Scientist: An exposed β-strand edge offers backbone hydrogen bonds, but a binder that pairs with it must also suit the greasy, polar and charged side chains alongside. That is the problem on this SHSP domain-containing protein from Pentapetalae.

The target sequence is: MDAQASSDHPQMKSAVVLRGTAKDGKPGPPIGVVDIGVAEKAYLFRVAVPGVDKESAKLKCSIGVHGRVEIQGEITDRGVLSSSSNVYRMITQQLSPTGPFSVHFNLPGPVDTRFTLANFRQDGILEVMAFKK

The starting minibinder is: MSKPFELMKELLEDIDLDKMSEEEIAEKIKEKLKEKYENFDVDGDAGGLPIEIFLEPSSGINIGFPYDEDKNKLTIIIYNNKTKKKKALSVKLP

Predicted starting complex, target first:
């Protein structure tokens, strides 16, 4: 699979690092996929973080003045069916395993780090606006 | 999406990060929230933030606006990098 870099901006390609118990599994669908947008006065970035439990997880998003972004979090398994009386034997298991993870990438330019807006969306997307410097 | 951004812009109107302390900024934002949302709690019950935002330090004040879409709650976190003091306010949006 030759999807090593974005066709337009290779320095903005995300790098996914699986840590702890997450290293023991295969990567699931699209944890750490990043969209980056540019407007007149701001950057937007969106990061897929499926499986992060908002009540117990502490997502940490670090934004540097030169545009470096680092996101750290932990995937927990808090599914509704875990409380059922059934015990399931998983025939396939391709989702991201539980455990800590990090995502990092660069925005296209410098950031005014005095302000930021972050939305942890209901659909498991972290959406952040960072102002241009 | 657009509701938190528009509120952020409104809350930041007339805020001067170079001249105001974190307490003065928090009080001004609290006044704006009380004027707009008379029936909502603006005193910073910040239970369970979904994300912590760390902005690279400047010599002054940073303001983060973490929004929890499930709770429809915007939190305003004002960090003073010189004094290391923090103020937090939250509001549940209608």
């Amino acid at each position: 699979m030759d999807a090593q870099a974005s066709s337009d901006h290779p320095q903005m390609k995300s790098a996914v690092v699986l840590r702890g118990t997450a290293k023991d599994g295969k990567p699931g669908p699209p944890i750490g996929v990043v969209d980056i947008g540019v407007a007149e006065k701001a950057y937007l970035f969106r990061v897929a973080v499926p499986g992060v439990d908002k009540e117990s997880a502490k997502l940490k998003c670090s934004i540097g003045v030169h545009g470096r972004v680092e996101i750290q979090g932990e995937i927990t398994d808090r599914g509704v069916l875990s409380s059922s009386s059934n015990v399931y034997r998983m025939i396939t298991q391709q989702l991201s395993p539980t455990g800590p993870f990090s995502v990092h990438f660069n925005l296209p330019g410098p950031v005014d780090t005095r302000f930021t807006l972050a939305n942890f969306r209901q659909d498991g997307i972290l959406e952040v606006m960072a102002f241009k410097k | 999406m657009s509701k938190p951004f528009e509120l952020m812009k409104e809350l930041l109107e007339d805020i001067d990060l170079d001249k105001m302390s974190e307490e003065e900024i928090a009080e001004k934002i609290k006044e704006k929230l009380k004027e707009k949302y008379e029936n909502f709690d603006v005193d910073g019950d910040a239970g369970g933030l979904p994300i912590e935002i760390f902005l690279e330090p400047s010599s002054g004040i940073n303001i983060g606006f973490p929004y929890d879409e499930d709770k429809n709650k915007l939190t305003i976190i004002i960090y003073n990098n010189k004094t290391k003091k923090k103020k937090a306010l939250s509001v549940k949006l209608p």

How do they meet?

Colleague: All the structures and binding effects here are computed, and none is measured. Binder strand 1 pairs with target L59, C61 and I63, while strand 2 pairs with the target stretch from R114 to F120. Binder F5, M8, L12 and L17 cover a hydrophobic patch formed by target F115, L117, M129 and F131.

Scientist: The first round makes the binder substitutions L55K, E56G and E69D. What happens?

Colleague: Computed binding goes down. L55 rests against target I63, T113 and T116, and E56 hydrogen-bonds with target I63, V65 and T113, whereas their replacements only graze the surface. D69 loses a backbone bond to target F120. Flexible glycine may loosen the end of strand 1, but the effects aren't separated.

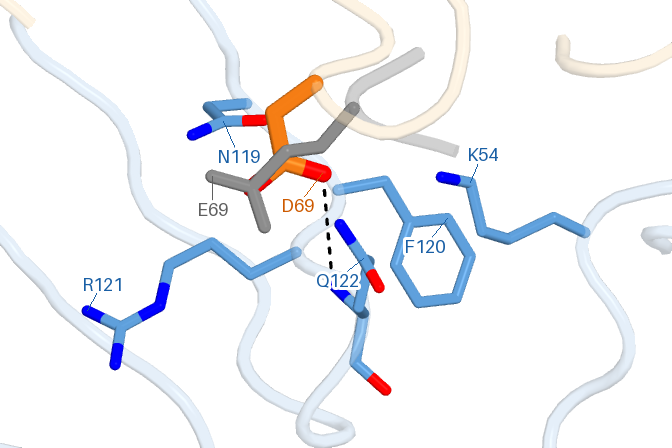
E69D near target K54, F120, R121 and Q122, with the old side chain gray, the new one orange and target residues blue. The close-ups each come from a single predicted structure, whose polar contacts are dashed; the discussion ignores those that don't recur across predictions.

Scientist: What about E69D with F54E?

Colleague: That is predicted to be beneficial, and it becomes the current lead. E54 keeps phenylalanine's backbone pairing, adding a salt bridge to target K60 and a hydrogen bond to target S62. D69 trades the bond to target F120 for a salt bridge with target K54. Both acids plausibly suit these lysines, though neither earns sole credit.

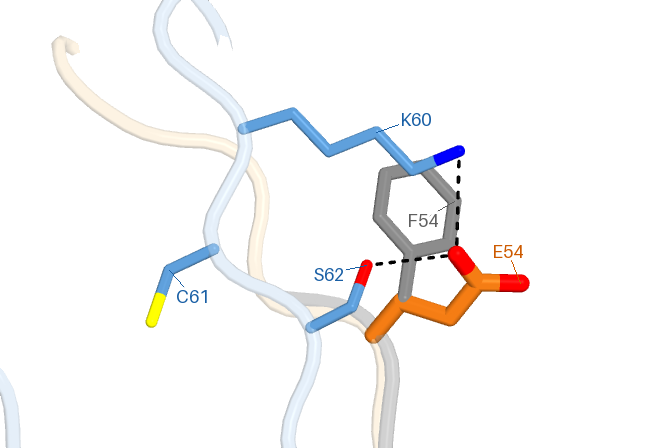
F54E beside target K60, C61 and S62.

Scientist: On that lead, what do N62Q, D69H and D70T do?

Colleague: The predicted effect is strongly negative. Q62 adds a hydrogen bond to target T113, but positions 69 and 70 both lose their salt bridges to target K54, and H69 hardly reaches the surface. Removing both acids probably leaves that lysine poorly matched.

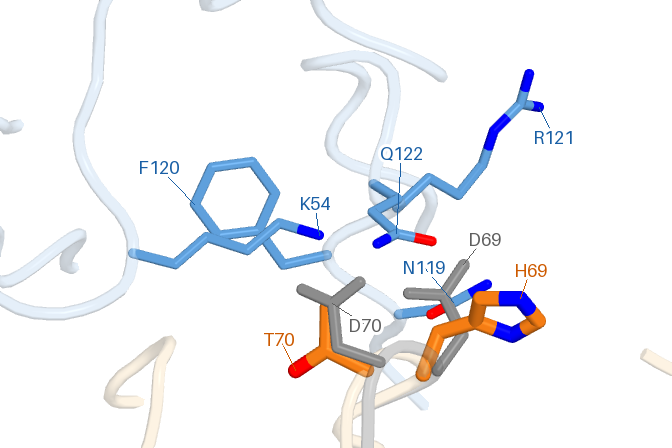
D69H and D70T near target K54, R121 and Q122.

Scientist: And F65L with L74Y?

Colleague: Computed binding drops sharply. L65 still touches target L117 but lacks F65's backbone bonds to target T116 and A118. Position 74 goes from marginal contact to nothing steady, and binder M8 leaves target M129 and F131. Altered internal packing may shift both strand and helix.

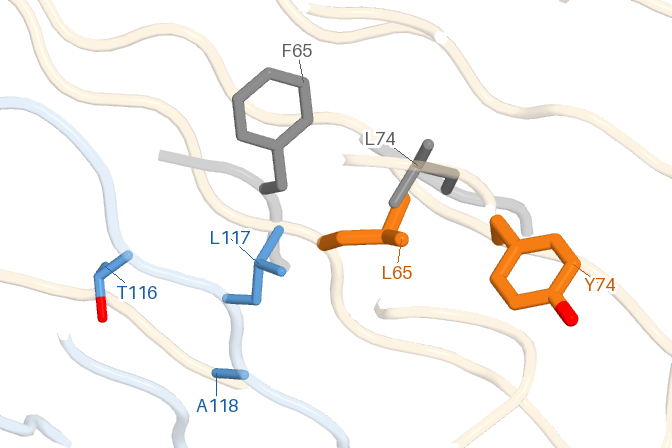
F65L and L74Y with target T116, L117 and A118.

Scientist: How do E54P, L55F and D70N fare?

Colleague: They are predicted to be severely damaging. Position 54 loses its strand pairing and its bridge to target K60, probably because proline has neither an amide hydrogen nor a charge. F55 keeps none of leucine's contacts, and N70 loses the bridge to target K54.

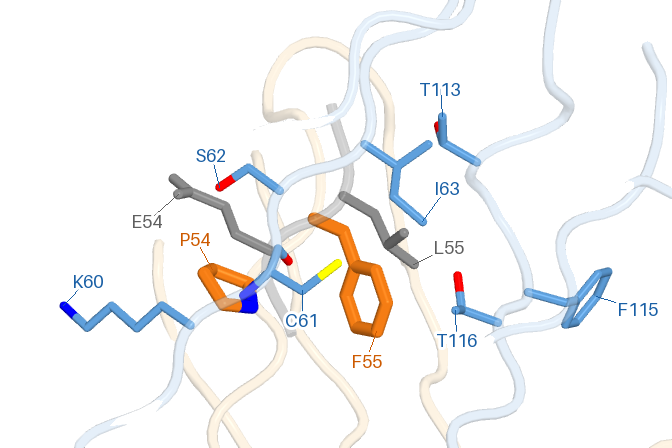
E54P and L55F near target K60, C61, I63 and T116.

Scientist: What follows from M8E, L17V and D68E?

Colleague: The predicted effect is heavily negative, and the binder cannot be placed reliably, so the new contacts are unknown. In the lead, M8 lies against target M129 and F131, L17 against target R114 and F115, and D68 pairs with target K54. Putting a charge on the hydrophobic patch is one plausible cause.

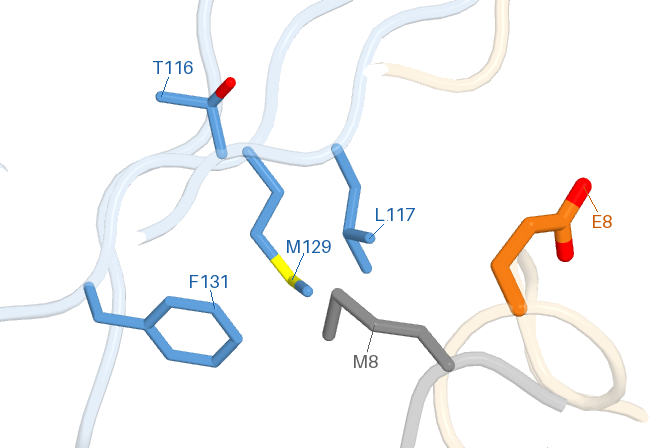
M8E with target L117, M129 and F131.

Scientist: What about G48K, I51V and L55Q?

Colleague: The modelled interaction gets stronger, and all three join the current lead. Where glycine has no stable contact, K48 hydrogen-bonds to the backbone of target E55 and touches target A57. V51 stays on target L59 and L126, exchanging target C61 for A118. Q55 gives up target I63 but hydrogen-bonds to target T116 and the T113 backbone. An amide may suit those threonines better than leucine does, though its share isn't isolated.

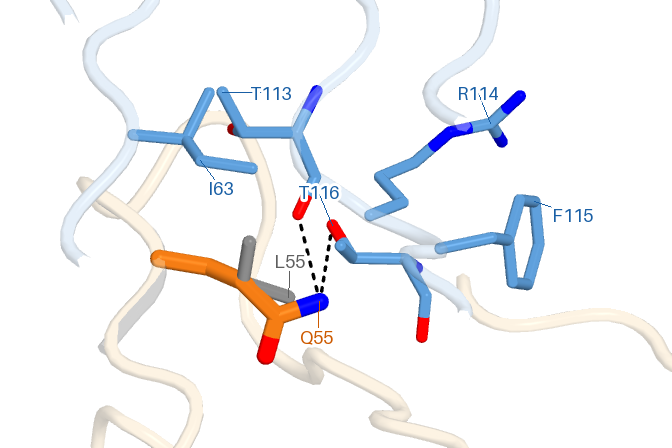
L55Q among target I63, T113 and T116.

Scientist: How does the new lead take P57K and S58F?

Colleague: Computed binding falls steeply. F58 leans on target R114 but cannot make serine's hydrogen bond to target T113, and K57 loses proline's faint contacts. The loop may depend on proline's rigidity, a small polar neighbour, or both.

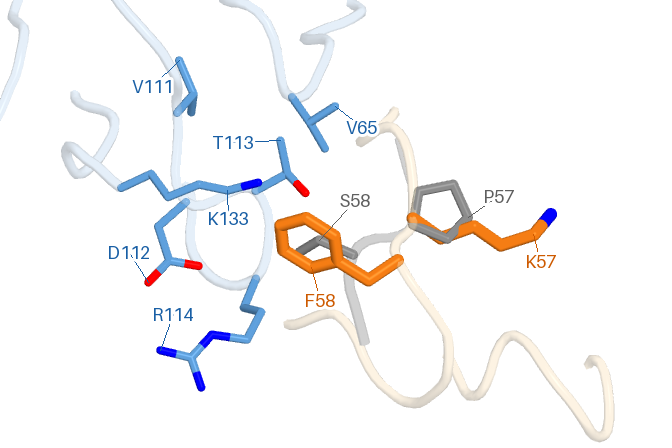
S58F and P57K near target V65, T113 and R114.

Scientist: And F5R, E54I and S58E?

Colleague: Together they are predicted to be deleterious. R5 keeps target M129 but loses F131. I54 preserves strand pairing without glutamate's polar bonds to target K60 and S62, and E58 loses the hydrogen bond to target T113. This suggests side chains matter even when the backbone stays paired.

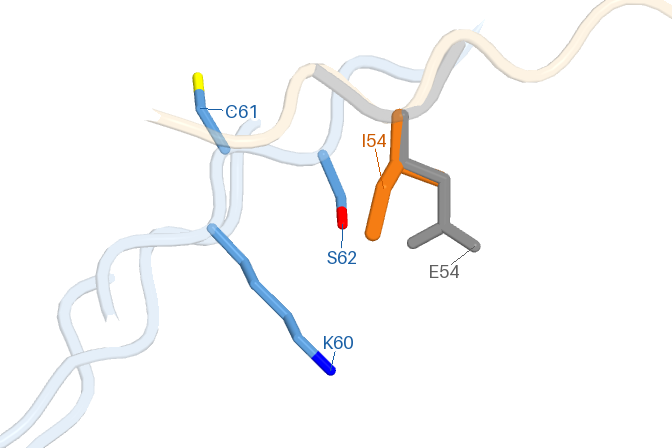
E54I beside target K60, C61 and S62.

Scientist: What does the round with F5M and P50E give?

Colleague: A much weaker modelled interaction. M5 keeps target M129 and swaps F131 for L117. E50 engages target K54, L59 and F120 more closely than proline does, while binder E52 and F65 lose some packing. These contacts don't explain so large a drop.

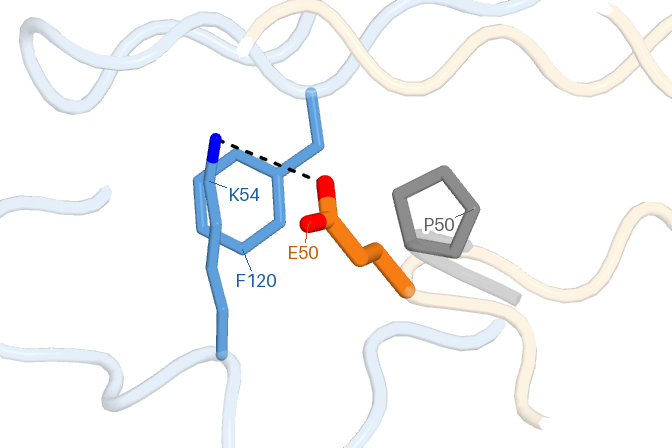
P50E near target K54 and F120.

Scientist: How about K48E, I53L and E56R?

Colleague: The predicted effect is negative. E48 loses lysine's hold on target E55 and A57, perhaps through repulsion between acids. L53 touches target T116 and A118 just as isoleucine does. R56 pairs with the backbone of target I63 and V65 but drops the bond to target T113.

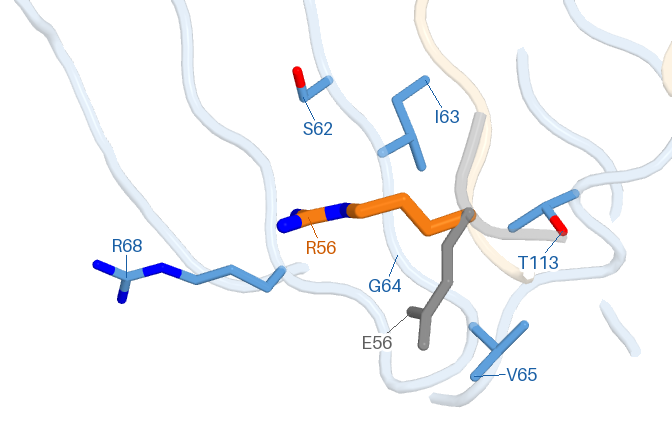
E56R near target I63, G64, V65 and T113.

Scientist: And M1T, F5M and D70K?

Colleague: They are predicted to be neutral, so the lead stands. Position 1 has no lasting contact either way, and M5 again sits on target L117 and M129. K70 keeps target Q122 but loses the bridge to target K54, which binder D68 and D69 may cover. Tolerance of F5M here points to P50E as the likelier cause of that earlier drop.

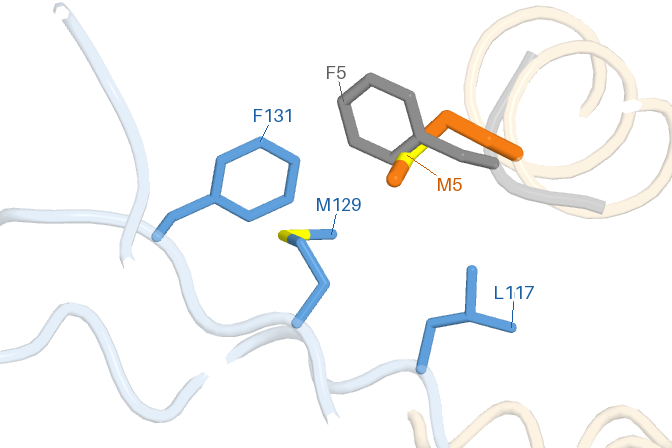
F5M with target L117, M129 and F131.

Scientist: What do P50S and I63V do?

Colleague: Computed binding goes down. S50 settles against target K54 and F120, which proline only brushes, and binder V63 retains isoleucine's contacts with target R114, F115 and T116. The contacts offer no explanation, though both replacements of P50 would fit a role for proline in shaping its loop.

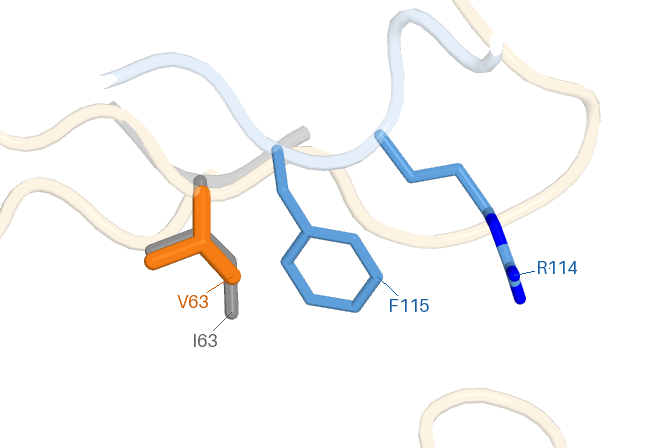
Binder I63V beside target R114 and F115.

Scientist: What about K48N, P66K and D68Y?

Colleague: The modelled interaction weakens. N48 loses target E55 and A57, and Y68 exchanges a salt bridge with target K54 for contact with target F120. K66, like proline, only skims target A118. The lost polar bonds may outweigh the new packing.

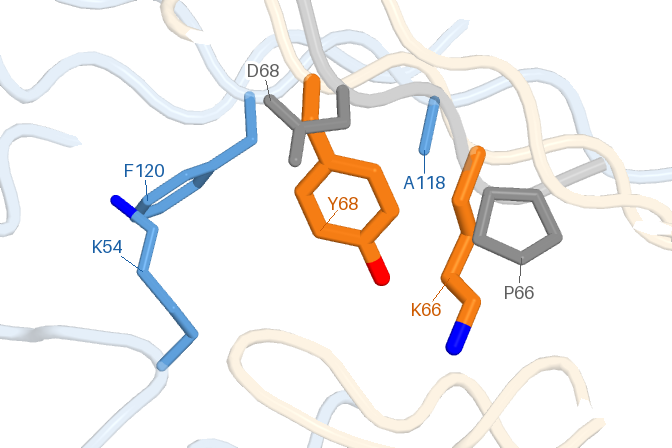
D68Y and P66K near target K54, A118 and F120.

Scientist: And E52D, E56W and D70S?

Colleague: These are predicted to be highly deleterious. The shorter D52 stays paired but no longer touches target K60. W56 makes backbone bonds yet loses glutamate's packing against target G64 and V65 and the bond to target T113. S70 reduces the bridge with target K54 to a hydrogen bond. Since D70K appears tolerable, the other two are likelier causes.

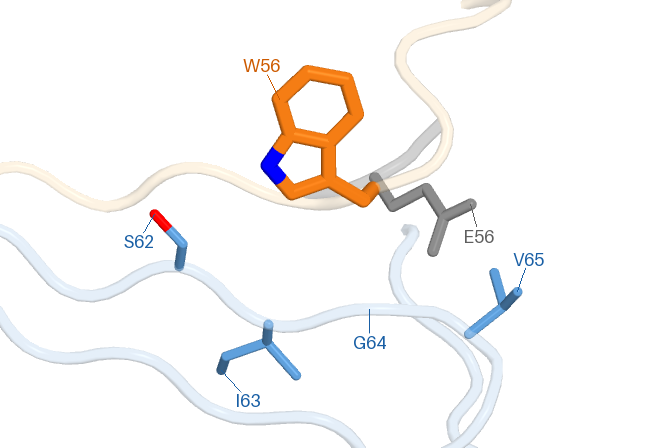
E56W beside target S62, I63, G64 and V65.

Scientist: What comes of E52A, E54F and G64P?

Colleague: Computed binding plunges, and no trustworthy arrangement emerges. In the lead, both glutamates pair with the target strand and touch its K60, while G64 lies close to target T116. Removing the acids could weaken one edge, and proline could distort strand 2 at the other.

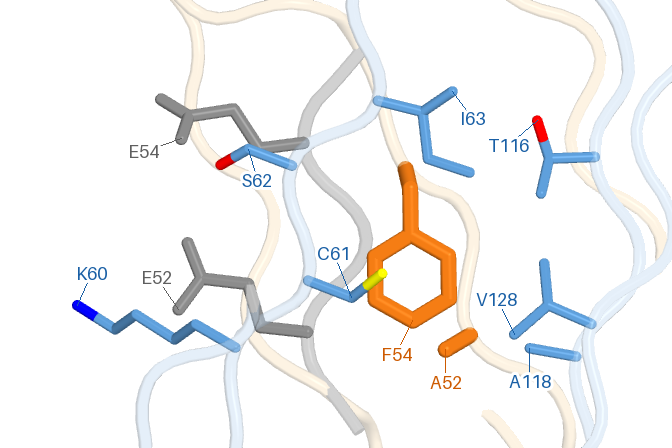
E54F and E52A with target K60, C61, S62 and I63.

Scientist: How do L49M and K71Y compare with the lead?

Colleague: They are predicted to be damaging. Either residue at 49 only grazes target A57, and neither at 71 holds a contact, so the interface gives no clear reason.

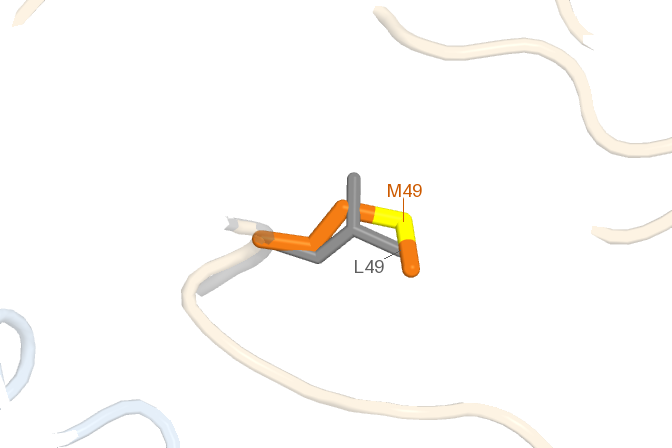
L49M, with no target residue close enough to draw.

Scientist: And L17M with E52Y?

Colleague: That pair is predicted to be tolerated, with about the same binding, and isn't carried forward. M17 keeps target F115 but lets go of R114. Y52 preserves the strand pairing and contact with target K60, adding target A57. Reach may matter more than charge at 52.

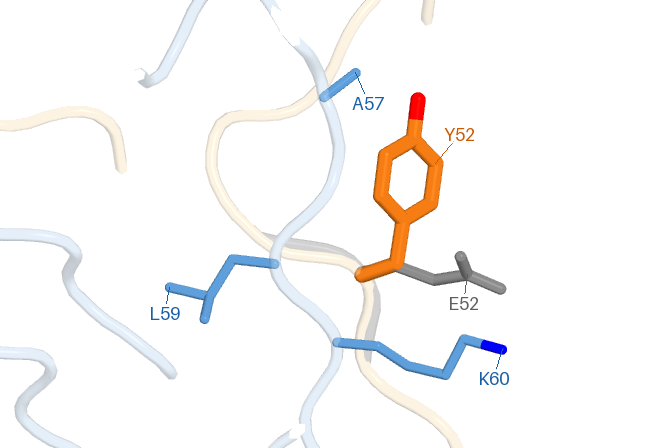
E52Y near target A57, L59 and K60.

Scientist: What about L17K and N62I?

Colleague: The modelled interaction gets far weaker. K17 still touches target R114 and F115, and position 62 remains peripheral, but binder K48, V51 and Q55 each lose a contact. Lysine may sit poorly beside an arginine and an aromatic ring, although N62I could also contribute.

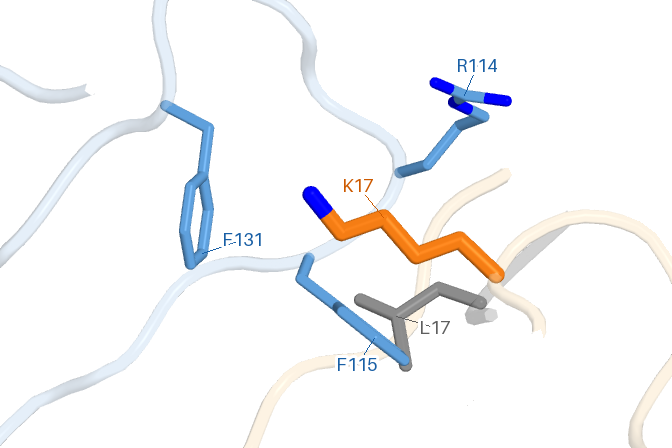
L17K near target R114, F115 and F131, with the old binder laid onto the new pose.

Scientist: Which design is best overall?

Colleague: The one carrying F54E and E69D together with G48K, I51V and L55Q. Its predicted binding is far better than the start's, and its interface is modelled with confidence.

Its sequence is: MSKPFELMKELLEDIDLDKMSEEEIAEKIKEKLKEKYENFDVDGDAGKLPVEIEQEPSSGINIGFPYDDDKNKLTIIIYNNKTKKKKALSVKLP

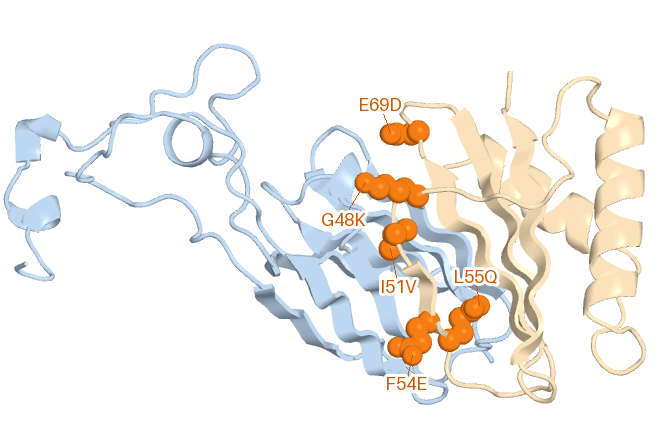
The final complex, with the target pale blue, the binder pale orange and side chains that differ from the start as orange spheres.

Scientist: So what does this target want from a binder?

Colleague: The predictions favor backbone pairing along both target strands, through binder positions 52, 54 and 56 on one side and 63, 65 and 67 on the other. They favor hydrophobic residues at binder 5, 8, 12 and 17 over target F115, L117, M129 and F131, along with V51, I53 and F65.

Around that framework, they favor an acid at binder 54 for target K60, acids at 68 and 69 for target K54, lysine at 48 for the backbone of target E55, and hydrogen-bonding side chains at 55 and 58 for the target threonines. Binder 70 seems permissive, and 52 accepts tyrosine.

Because the substitutions come in groups, these preferences are inferences. With that caution, the predictions favor keeping the loop prolines at 50 and 57, and avoiding new prolines in the pairing strands, charges on the hydrophobic patch, and the loss of several acids facing the target's lysines.